# Mutating a nanobody against an actinomycete carrier domain-containing protein

Target, a carrier domain-containing protein from Actinomycetes: MTSTTSAIQSGSGAVRDQITERIIGALAQVLKKDAATLAPTTRLFDDLGLDSTTVLELLMRLEEDLEVEFDTEGLEQQHFETVQTLSEYVVDQLAD

Starting nanobody, numbered sequentially rather than by an antibody scheme: QVQLQESGGGLVQAGGSLRLSCAASGTIGEINAMGWYRQAPGKERELVASIIRYTLPLYADSVKGRFTISRDNAKNTVYLQMNSLKPEDTAVYYCAVDVRSPYSKGDLLQYWGQGTQVTVSS

In silico complex, binder last:
């Protein structure tokens, strides 16, 4: 028997968790940090000190990994406040 | 290669305004980011403001609400309007651009201007 249980909310949570892990992985690569030091509540500018180049590198890696092209006209600095806020933005883009 | 020409720096009283310009020229690929960094004596260079992919502005917290970055794509020129200047804004301001590396997928080549001094007196 499979123990797979899918509620609409459970499926949404799983996608969000997967996106969060991919963002953490991309940040770890861009910043050359251990992914274990990063969490959904990590603040990208205040805690990690992202600059223009690292934001651009992060976007490029995420677009490649997820095989999407983000609509940068809807992208705002506040989407990069934390790993979680960026995850929410990415999930919304994929729902299109 | 890319050449960057900055202008607009100078000496100004606190509360005043300055507008920096930086024009990019030369043989370049698509510019993925253009912006400004600054370095005060004894401090590390820090981001001031940048425009990523024509539409995403980023600002340091210390300049939000006072500085506005804009870009003229036809001229490959970025501008930084600096209002309500404070003595702590005193620094050398550097224009920087990021272009895609032709040598490594996913890598960027970054080019820097020579810097322009901004001095804000009290």
């Amino acid at each position: 028997m499979t123990s797979t249980t899918s509620a609409i909310q459970s499926g949404s949570g799983a996608v969000r968790d997967q996106i969060t892990e991919r963002i953490i992985g991309a940040l770890a690569q861009v910043l050359k940090k251990d992914a274990a030091t990063l969490a959904p509540t990590t603040r990208l500018f205040d805690d990690l000190g992202l600059d223009s180049t690292t934001v651009l590198e992060l976007l490029m890696r995420l677009e490649e990994d997820l095989e999407v092209e983000f609509d940068t006209e809807g992208l705002e600095q506040q989407h990069f406040e934390t790993v979680q806020t960026l995850s929410e933005y990415v999930v919304d883009q994929l729902a299109d | 290669q890319v050449q960057l020409q900055e202008s607009g720096g100078g000496l100004v009283q606190a509360g005043g305004s300055l507008r920096l310009s930086c024009a990019a020229s030369g043989t370049i690929g698509e510019i993925n980011a253009m912006g400004w960094y600054r370095q005060a004596p004894g401090k590390e260079r820090e981001l001031v403001a940048s425009i990523i992919r024509y539409t995403l502005p980023l600002y340091a917290d210390s300049v939000k609400g006072r500085f506005t970055i804009s870009r003229d794509n036809a001229k490959n020129t970025v501008y930084l309007q600096m209002n309500s200047l404070k003595p702590e804004d005193t620094a050398v301001y550097y224009c920087a651009v990021d272009v895609r590396s032709p040598y490594s997928k996913g890598d960027l080549l970054q080019y820097w201007g020579q810097g322009t001094q901004v001095t804000v007196s009290s």

Every structure and binding outcome here is a computed prediction, not a measurement.

## Trial 1: L58F and Y59H

Q: Relative to the starting design, our baseline, would L58F with Y59H be expected to raise or lower binding?

A: Lower it sharply, most likely. In the binder's CDR2, Leu58 rests against target Phe45, Val55 and Gln77, while Tyr59 hydrogen-bonds to target Gln77 through its backbone. The variant cannot be placed reliably. A rigid phenyl ring may crowd the leucine's site, but neither mutation is tested alone.

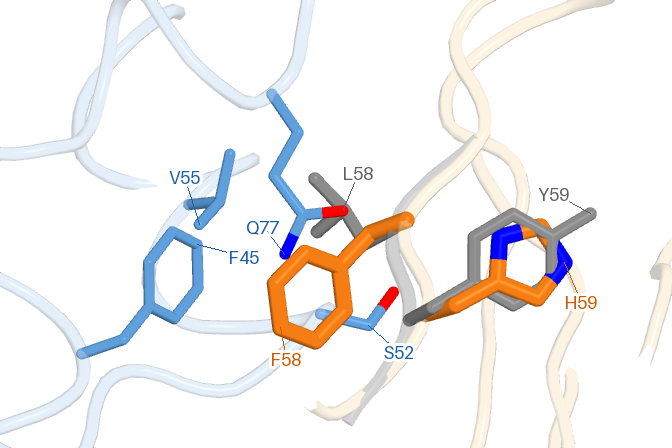
L58F and Y59H laid onto the baseline pose near target Phe45, Val55 and Gln77, with old side chains gray, new ones orange and target residues blue. Each close-up shows one of several predicted models, with close polar atoms joined by dashes; the text goes by what most predictions agree on, which may be fewer bonds.

## Trial 2: Y59S, D98N and R100V

Q: What's the verdict on Y59S, D98N and R100V?

A: Neutral: predicted binding is about the same, and the baseline stays. Binder Ser59 keeps the bond to target Gln77, as a backbone contact allows. In CDR3, Asn98 still hydrogen-bonds to target Thr53 but loses the aspartate's packing there, while Val100 settles against target Met60, which the arginine only grazed.

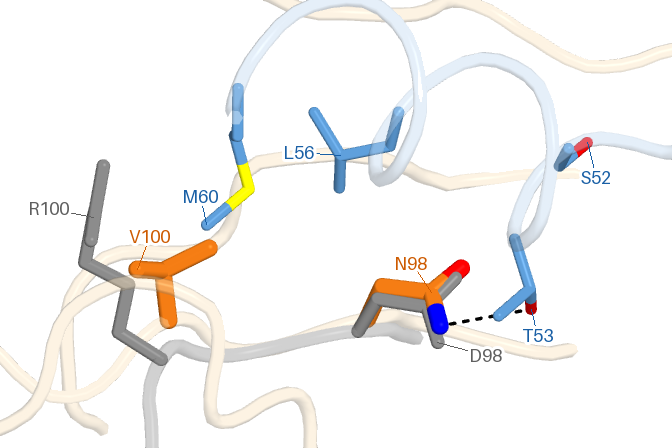
D98N and R100V beside target Ser52, Thr53, Leu56 and Met60.

## Trial 3: D98Y and L108W

Q: Should I prioritize D98Y with L108W when choosing binders to make?

A: No; predicted binding falls steeply. In the baseline's CDR3, Asp98 bonds to target Thr53 and Leu108 lies against target Leu56 and Met60. The variant has no dependable pose, perhaps because these large rings cannot fit together against the target's helix.

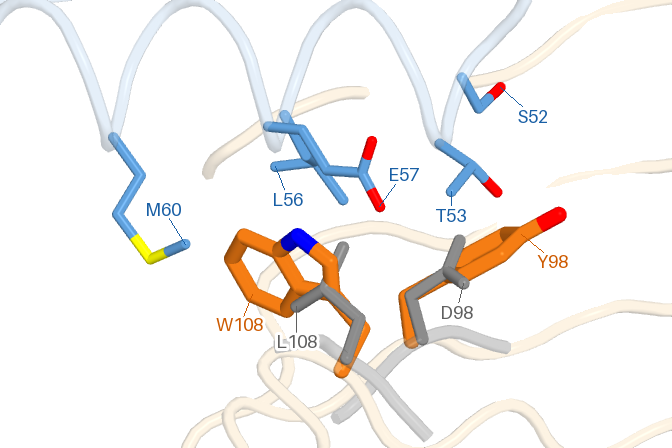
L108W and D98Y near target Thr53, Leu56, Glu57 and Met60.

## Trial 4: I52R and L108V

Q: Would I52R with L108V strengthen the binder's grip?

A: No, the modelled grip is far weaker. Binder Ile52, in CDR2, packs against target Ser52, and binder Leu108 covers target Leu56 and Met60. No trustworthy complex emerges after the swap. A long, charged arginine may be hard to bury where the compact isoleucine sat.

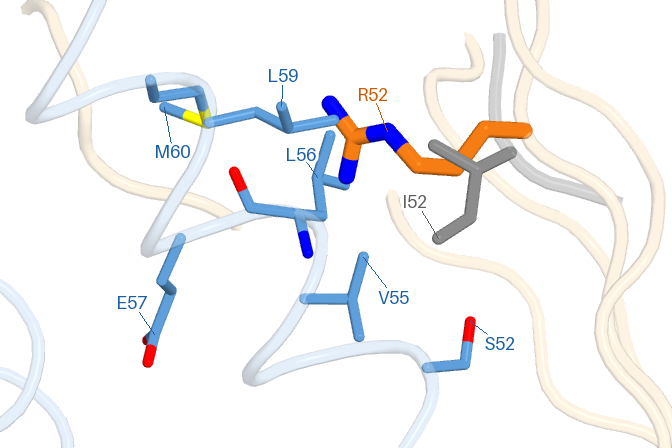
I52R laid onto the baseline pose near target Ser52, Val55 and Leu56.

## Trial 5: T55P and R100P

Q: Is the T55P and R100P variant worse at binding than the baseline?

A: Yes, it is predicted to be much worse. Thr55, in the binder's CDR2, hydrogen-bonds to target Thr72 and leans on target Glu73; binder Arg100 only brushes target Met60. The variant's position is unresolved. Proline has no hydroxyl and restricts the backbone, so either loop could be distorted.

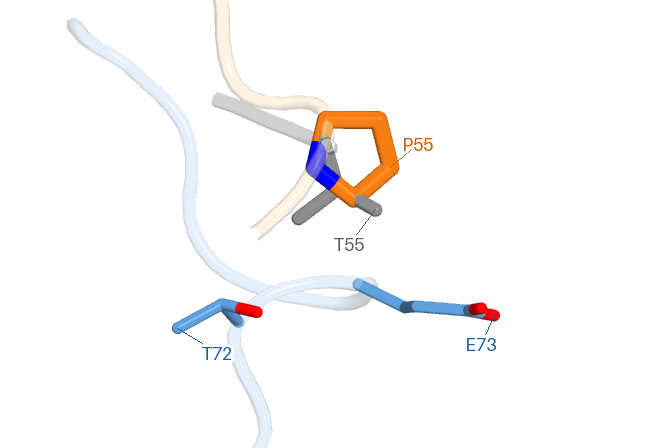
T55P laid onto the baseline pose beside target Thr72 and Glu73.

## Trial 6: N32Y and T55A

Q: Do N32Y and T55A improve recognition of the target?

A: No, computed recognition worsens. In the binder's CDR1, Tyr32 keeps the asparagine's contact with target Leu56 and reaches Met60 too. Binder Ala55, however, holds no stable contact, giving up the threonine's hydrogen bonds to target Thr72. That loss plausibly outweighs the added packing.

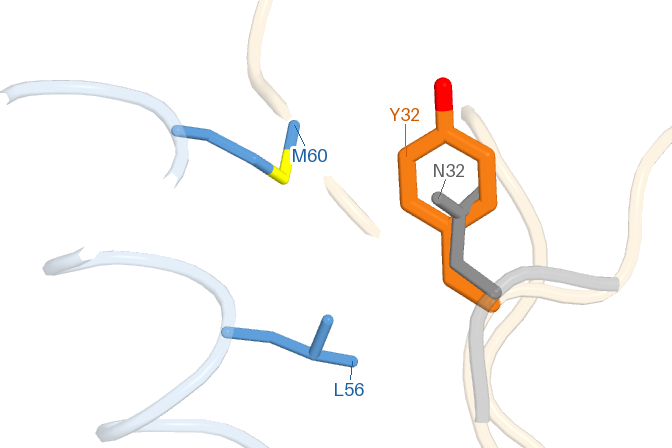
N32Y beside target Leu56 and Met60.

## Trial 7: R53K and L56I

Q: Would R53K with L56I be expected to raise or lower binding?

A: Lower it greatly, in all likelihood. In CDR2, binder Arg53 forms a salt bridge with target Glu63 and lies along target Leu56 and Thr72. Binder Leu56 nestles against target Leu75, Glu76 and Phe80. Although the mutations preserve charge and hydrophobicity, no convincing pose results, suggesting that reach or shape matters at one or both sites.

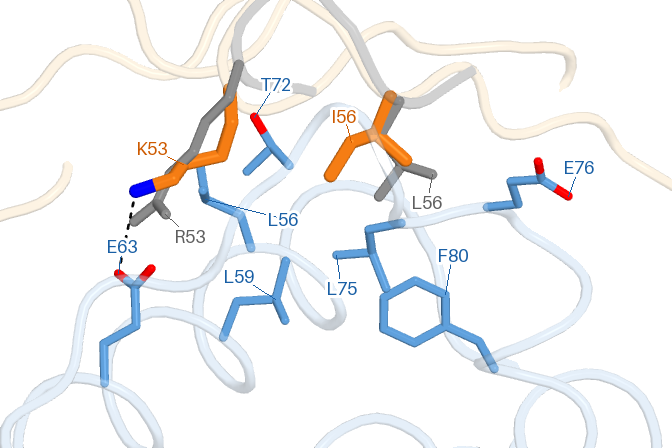
L56I and R53K near target Glu63, Thr72, Leu75, Glu76 and Phe80.

## Trial 8: D98Y and R100S

Q: What's the verdict on D98Y with R100S?

A: Unfavourable, with much weaker predicted binding. Binder Tyr98 still bonds to and packs against target Thr53, but binder Gln110 loses its own hydrogen bond to that residue. Binder Ser100 gives up the arginine's faint touch on target Met60. The ring may disturb its neighbours, though these modest changes do not fully explain so large a drop.

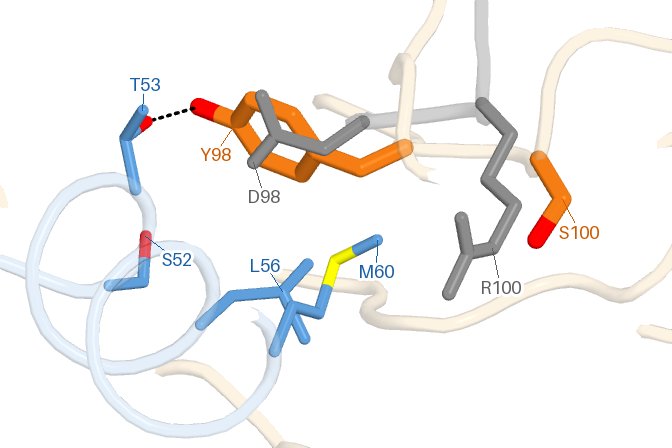
D98Y and R100S near target Ser52, Thr53, Leu56 and Met60.

## Trial 9: D98G and Q110E

Q: Should D98G with Q110E be a priority to make?

A: No, expected binding drops a long way. The binder's Asp98 and Gln110, both in CDR3, hydrogen-bond to target Thr53, and the variant finds no reliable placement. Glycine removes one bonding side chain, while glutamate turns the other negative near an already acidic target surface. Either could be responsible.

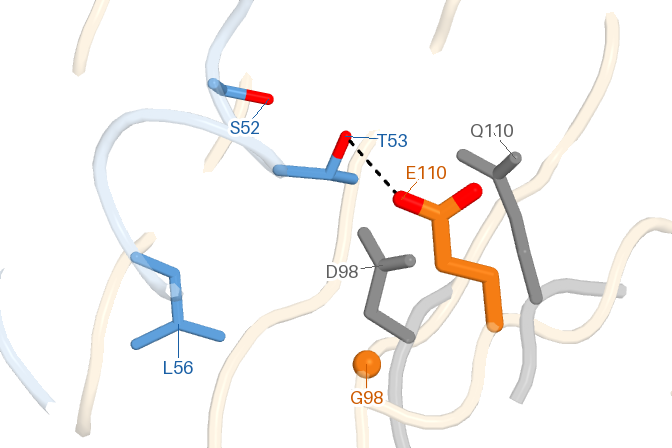
D98G and Q110E near target Ser52, Thr53 and Leu56.

## Trial 10: A33G and G106L

Q: Would A33G with G106L tighten the hold on the target?

A: Yes, it strengthens predicted binding, and this variant becomes the baseline. In CDR3, binder Leu106 packs against target Met60 and Glu64, where glycine hardly reached Met60. In CDR1, Gly33 only skims target Leu56, while alanine also skimmed Ser52. Binder Tyr37 gains a hydrogen bond to target Asp51, and binder Asp98 now meets target Leu56. Covering the hydrophobic methionine is a plausible benefit, though the mutations are not separated.

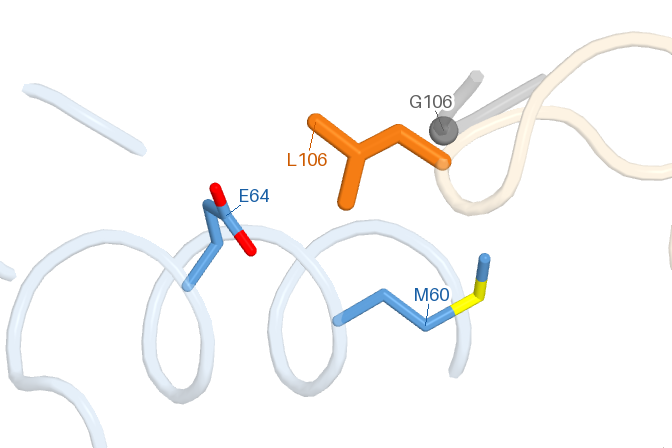
G106L beside target Met60 and Glu64.

## Trial 11: N32L, D98E and L108V

Q: Does the N32L, D98E and L108V variant bind worse than the baseline?

A: No, it is predicted to be better, and it is the new baseline. Binder Leu32 gives target Leu56 a nonpolar partner in place of asparagine. The longer binder Glu98 shifts its hydrogen bond from target Thr53 to Ser52. Binder Val108 leaves target Leu56 but keeps Met60, adding Thr53 and Glu57, with a backbone hydrogen bond to the latter.

Nearby, binder Leu106 reaches target Arg61, and binder Asp107 forms a salt bridge with it despite nearing target Glu57. Hydrogen bonds from binder Ser50 to target Ser52 and from binder Thr55 to the target Thr72 side chain are lost. CDR3 appears to seat better overall. Since L108V is tolerated here, I52R is the likelier cause of the drop in trial 4.

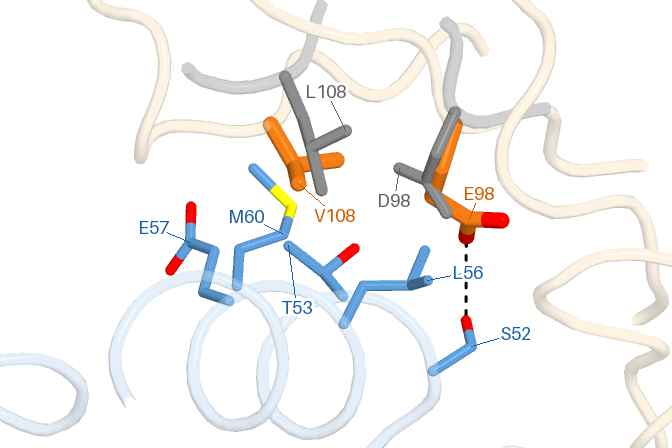
L108V and D98E against target Ser52, Thr53, Leu56, Glu57 and Met60.

## Trial 12: P57R, R100K and V108Y

Q: Do P57R, R100K and V108Y confer better recognition?

A: No, modelled recognition declines. In CDR2, binder Arg57 grazes target Gln77 as proline did, and binder Lys100 loses touch with target Met60. Binder Tyr108 hydrogen-bonds to target Glu57 but trades Met60 for Leu56. Framework Tyr37 loses its hold on target Asp51 and Ser52, although binder Leu47 and Ser50 gain contact with Ser52. The larger ring may shift how the binder sits.

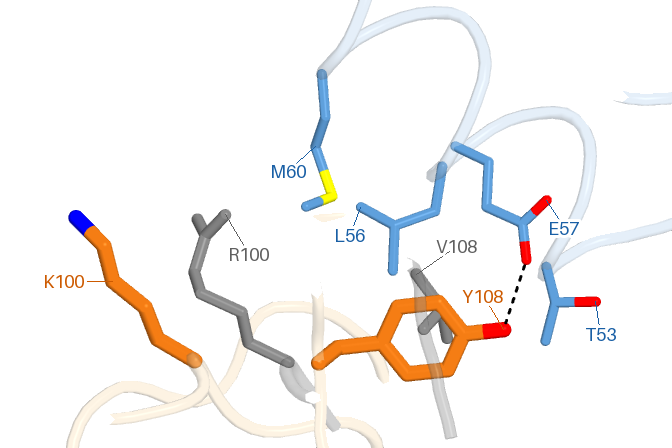
V108Y and R100K near target Thr53, Leu56, Glu57 and Met60.

## Trial 13: R53L and V108A

Q: Are R53L and V108A expected to raise or lower binding?

A: Lower it, most likely. Binder Leu53 still lies against target Leu56 and Thr72 but cannot pair with Glu63. Binder Ala108 keeps the backbone bond to target Glu57 while losing the valine's packing. New contacts elsewhere, including binder Leu32 with target Met60, apparently do not compensate.

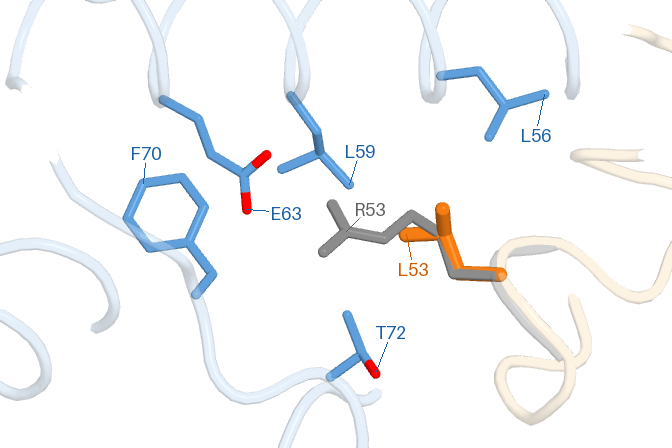
R53L near target Leu56, Glu63 and Thr72.

## Trial 14: T55I and V108H

Q: What's the verdict on T55I with V108H?

A: Strongly unfavourable for predicted binding. In this baseline, binder Thr55 makes only light contact with target Thr72, while binder Val108 fits against target Thr53, Glu57 and Met60. The variant yields no credible pose. A polar ring may suit the valine's site poorly, but the bulkier isoleucine could also contribute.

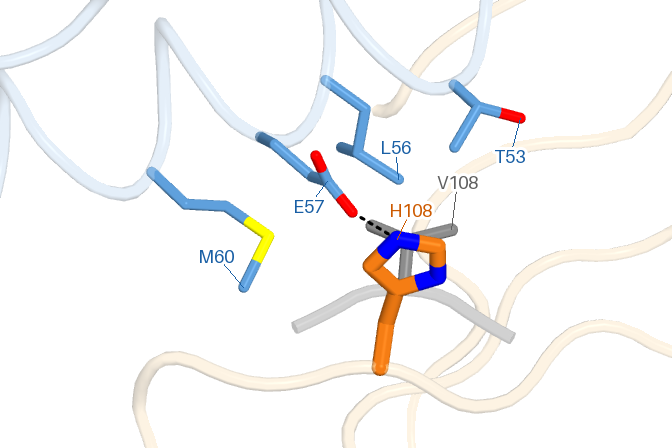
V108H near target Thr53, Leu56, Glu57 and Met60.

## Trial 15: R53Q and L106Y

Q: Should I prioritize R53Q with L106Y?

A: No, deprioritize it; predicted binding falls. Binder Gln53 preserves the packing against target Leu56 and Thr72, but being neutral it loses the salt bridge to Glu63. Binder Tyr106 gains a hydrogen bond to target Glu64 and stays against Arg61, yet leaves Met60. The new bond seems a poor exchange for those losses.

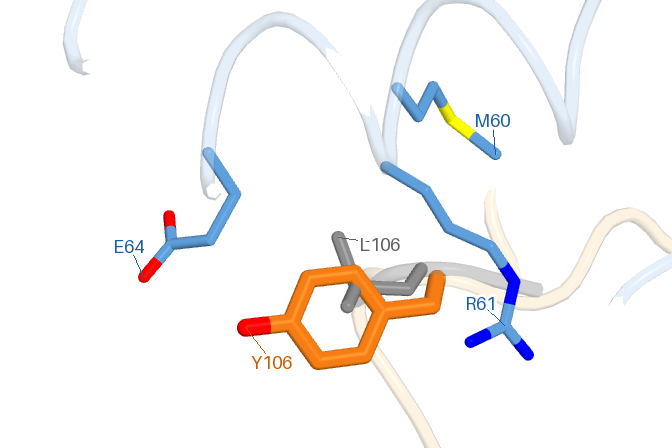
L106Y beside target Met60, Arg61 and Glu64.

## Trial 16: R100P, L106G and V108L

Q: Would R100P, L106G and V108L strengthen the grip?

A: No, the computed grip weakens greatly, and the binder adopts a different pose. All three CDR3 positions leave target Met60. Binder Leu108 now lies against target Val15 and Val91, while Pro100 and Gly106 merely brush target Val91, Asp92 and Ala95 between them. Positions 106 and 108 revert to their starting residues, so undoing those contacts while adding a proline may unseat the loop.

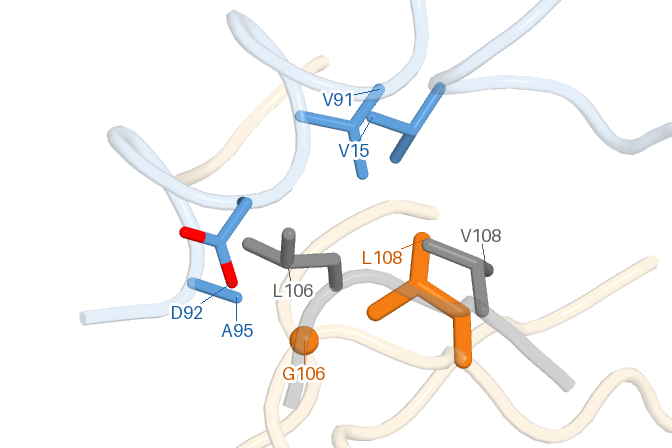
V108L and L106G near target Val15, Val91, Asp92 and Ala95, with the old binder laid onto the new pose.

## Trial 17: R53I and K105N

Q: Is the R53I and K105N variant a worse binder than the baseline?

A: Yes, it is predicted to be worse. Binder Ile53 adds packing against target Leu59 but forfeits the salt bridge to Glu63. In CDR3, Asn105 loses the lysine's salt bridge to target Glu64 and only skims Met60. Binder Leu56 also slips off target Phe80. Extra hydrophobic contact seems unable to replace positive charge opposite these glutamates.

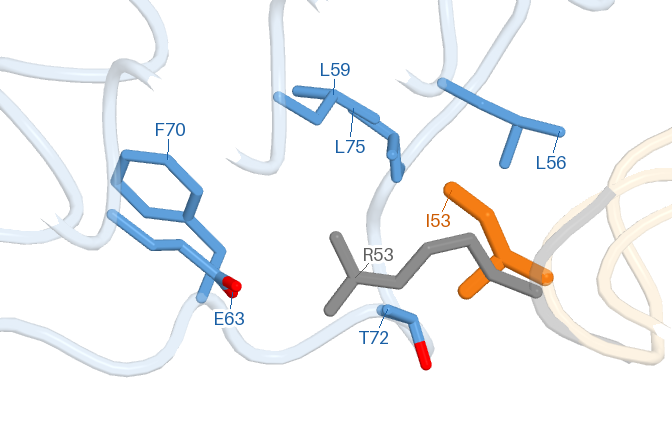
R53I near target Leu56, Leu59, Glu63 and Thr72.

## Trial 18: P57I and Q110R

Q: Do P57I and Q110R improve recognition of the target?

A: Yes, predicted recognition improves, and both mutations join the baseline. Binder Arg110 keeps the glutamine's hydrogen bond to target Thr53, packs against it, and adds a salt bridge to Asp51 in a target loop. Binder Ile57, like proline, scarcely meets target Gln77. Binder Glu98 gains hydrogen bonds to target Thr53, and binder Leu32 reaches target Met60. Binder Tyr37 loses its bond to target Asp51, and binder Ile52 leaves target Ser52. The charge pairing is the likeliest explanation, though removing proline may also help.

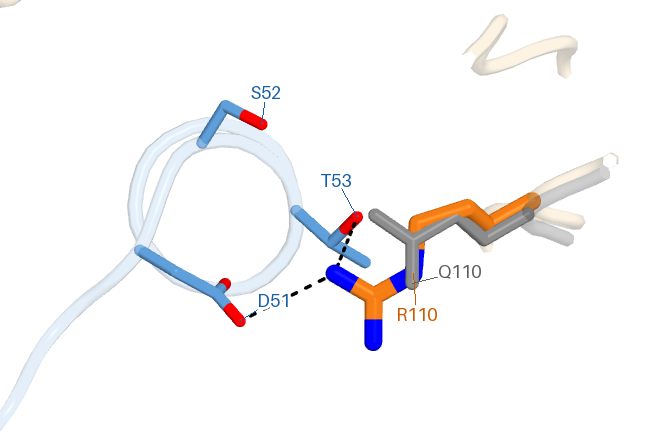
Q110R beside target Asp51, Ser52 and Thr53.

## Trial 19: L56W and E98R

Q: Would L56W with E98R be expected to raise or lower binding?

A: Lower it substantially, most likely, so the baseline stays. Binder Leu56 fits against target Leu75, Glu76 and Phe80, and binder Glu98 hydrogen-bonds to target Ser52 and Thr53. The variant cannot be positioned with confidence. Tryptophan may overfill the first site, and arginine replaces a hydrogen-bond acceptor with a larger donor at the second.

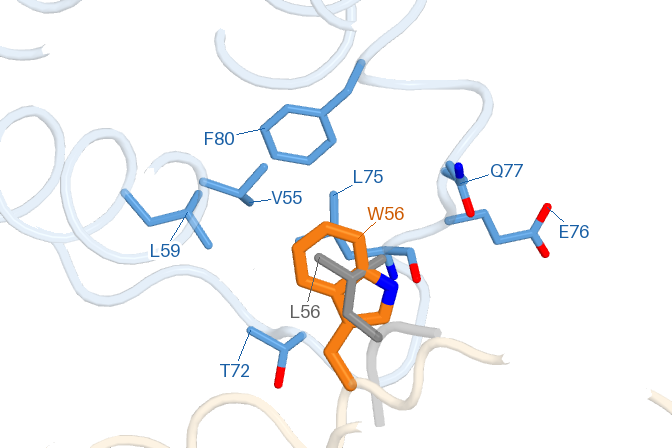
L56W near target Leu75, Glu76 and Phe80.

## The final design

The best design comes from trial 18 and carries N32L, A33G, P57I, D98E, G106L, L108V and Q110R. It is predicted to bind far better than the starting nanobody, with a confidently modelled interface.

Final sequence: QVQLQESGGGLVQAGGSLRLSCAASGTIGEILGMGWYRQAPGKERELVASIIRYTLILYADSVKGRFTISRDNAKNTVYLQMNSLKPEDTAVYYCAVEVRSPYSKLDVLRYWGQGTQVTVSS

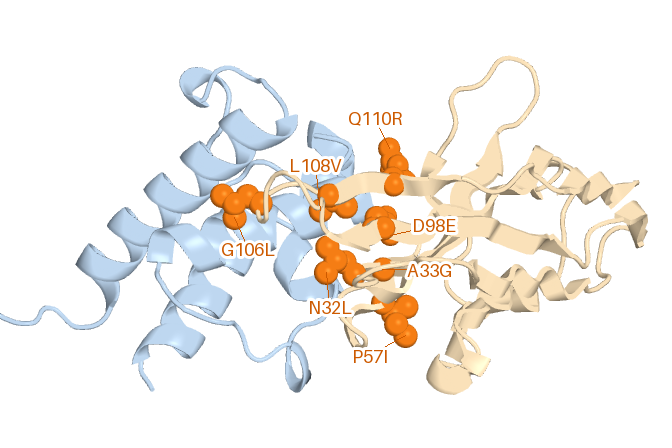
The final complex, with the target pale blue, the binder pale orange and side chains that differ from the start as orange spheres.

## What this target wants from a binder

The predictions favour aliphatic side chains over the helical patch formed by target Leu56 and Met60, supplied by binder Leu32, Leu106 and Val108. They also favour keeping binder Ile52, Leu56 and Leu58, which cover the surface around target Val55, Leu75, Gln77 and Phe80.

Around that packing, they favour complementary charges: binder Arg53 opposite target Glu63, binder Arg110 opposite target Asp51, and binder Asp107 opposite target Arg61. Target Ser52 and Thr53 suit a hydrogen-bond acceptor such as binder Glu98, and target Thr72 suits the hydroxyl of binder Thr55. Binder position 59 bonds through its backbone and appears to tolerate serine.

The predictions disfavour replacing binder Arg53 or Thr55, putting rings at binder positions 56, 58, 98 or 108, and introducing proline at 100. Because every trial combines mutations, these preferences are inferences from patterns rather than isolated effects.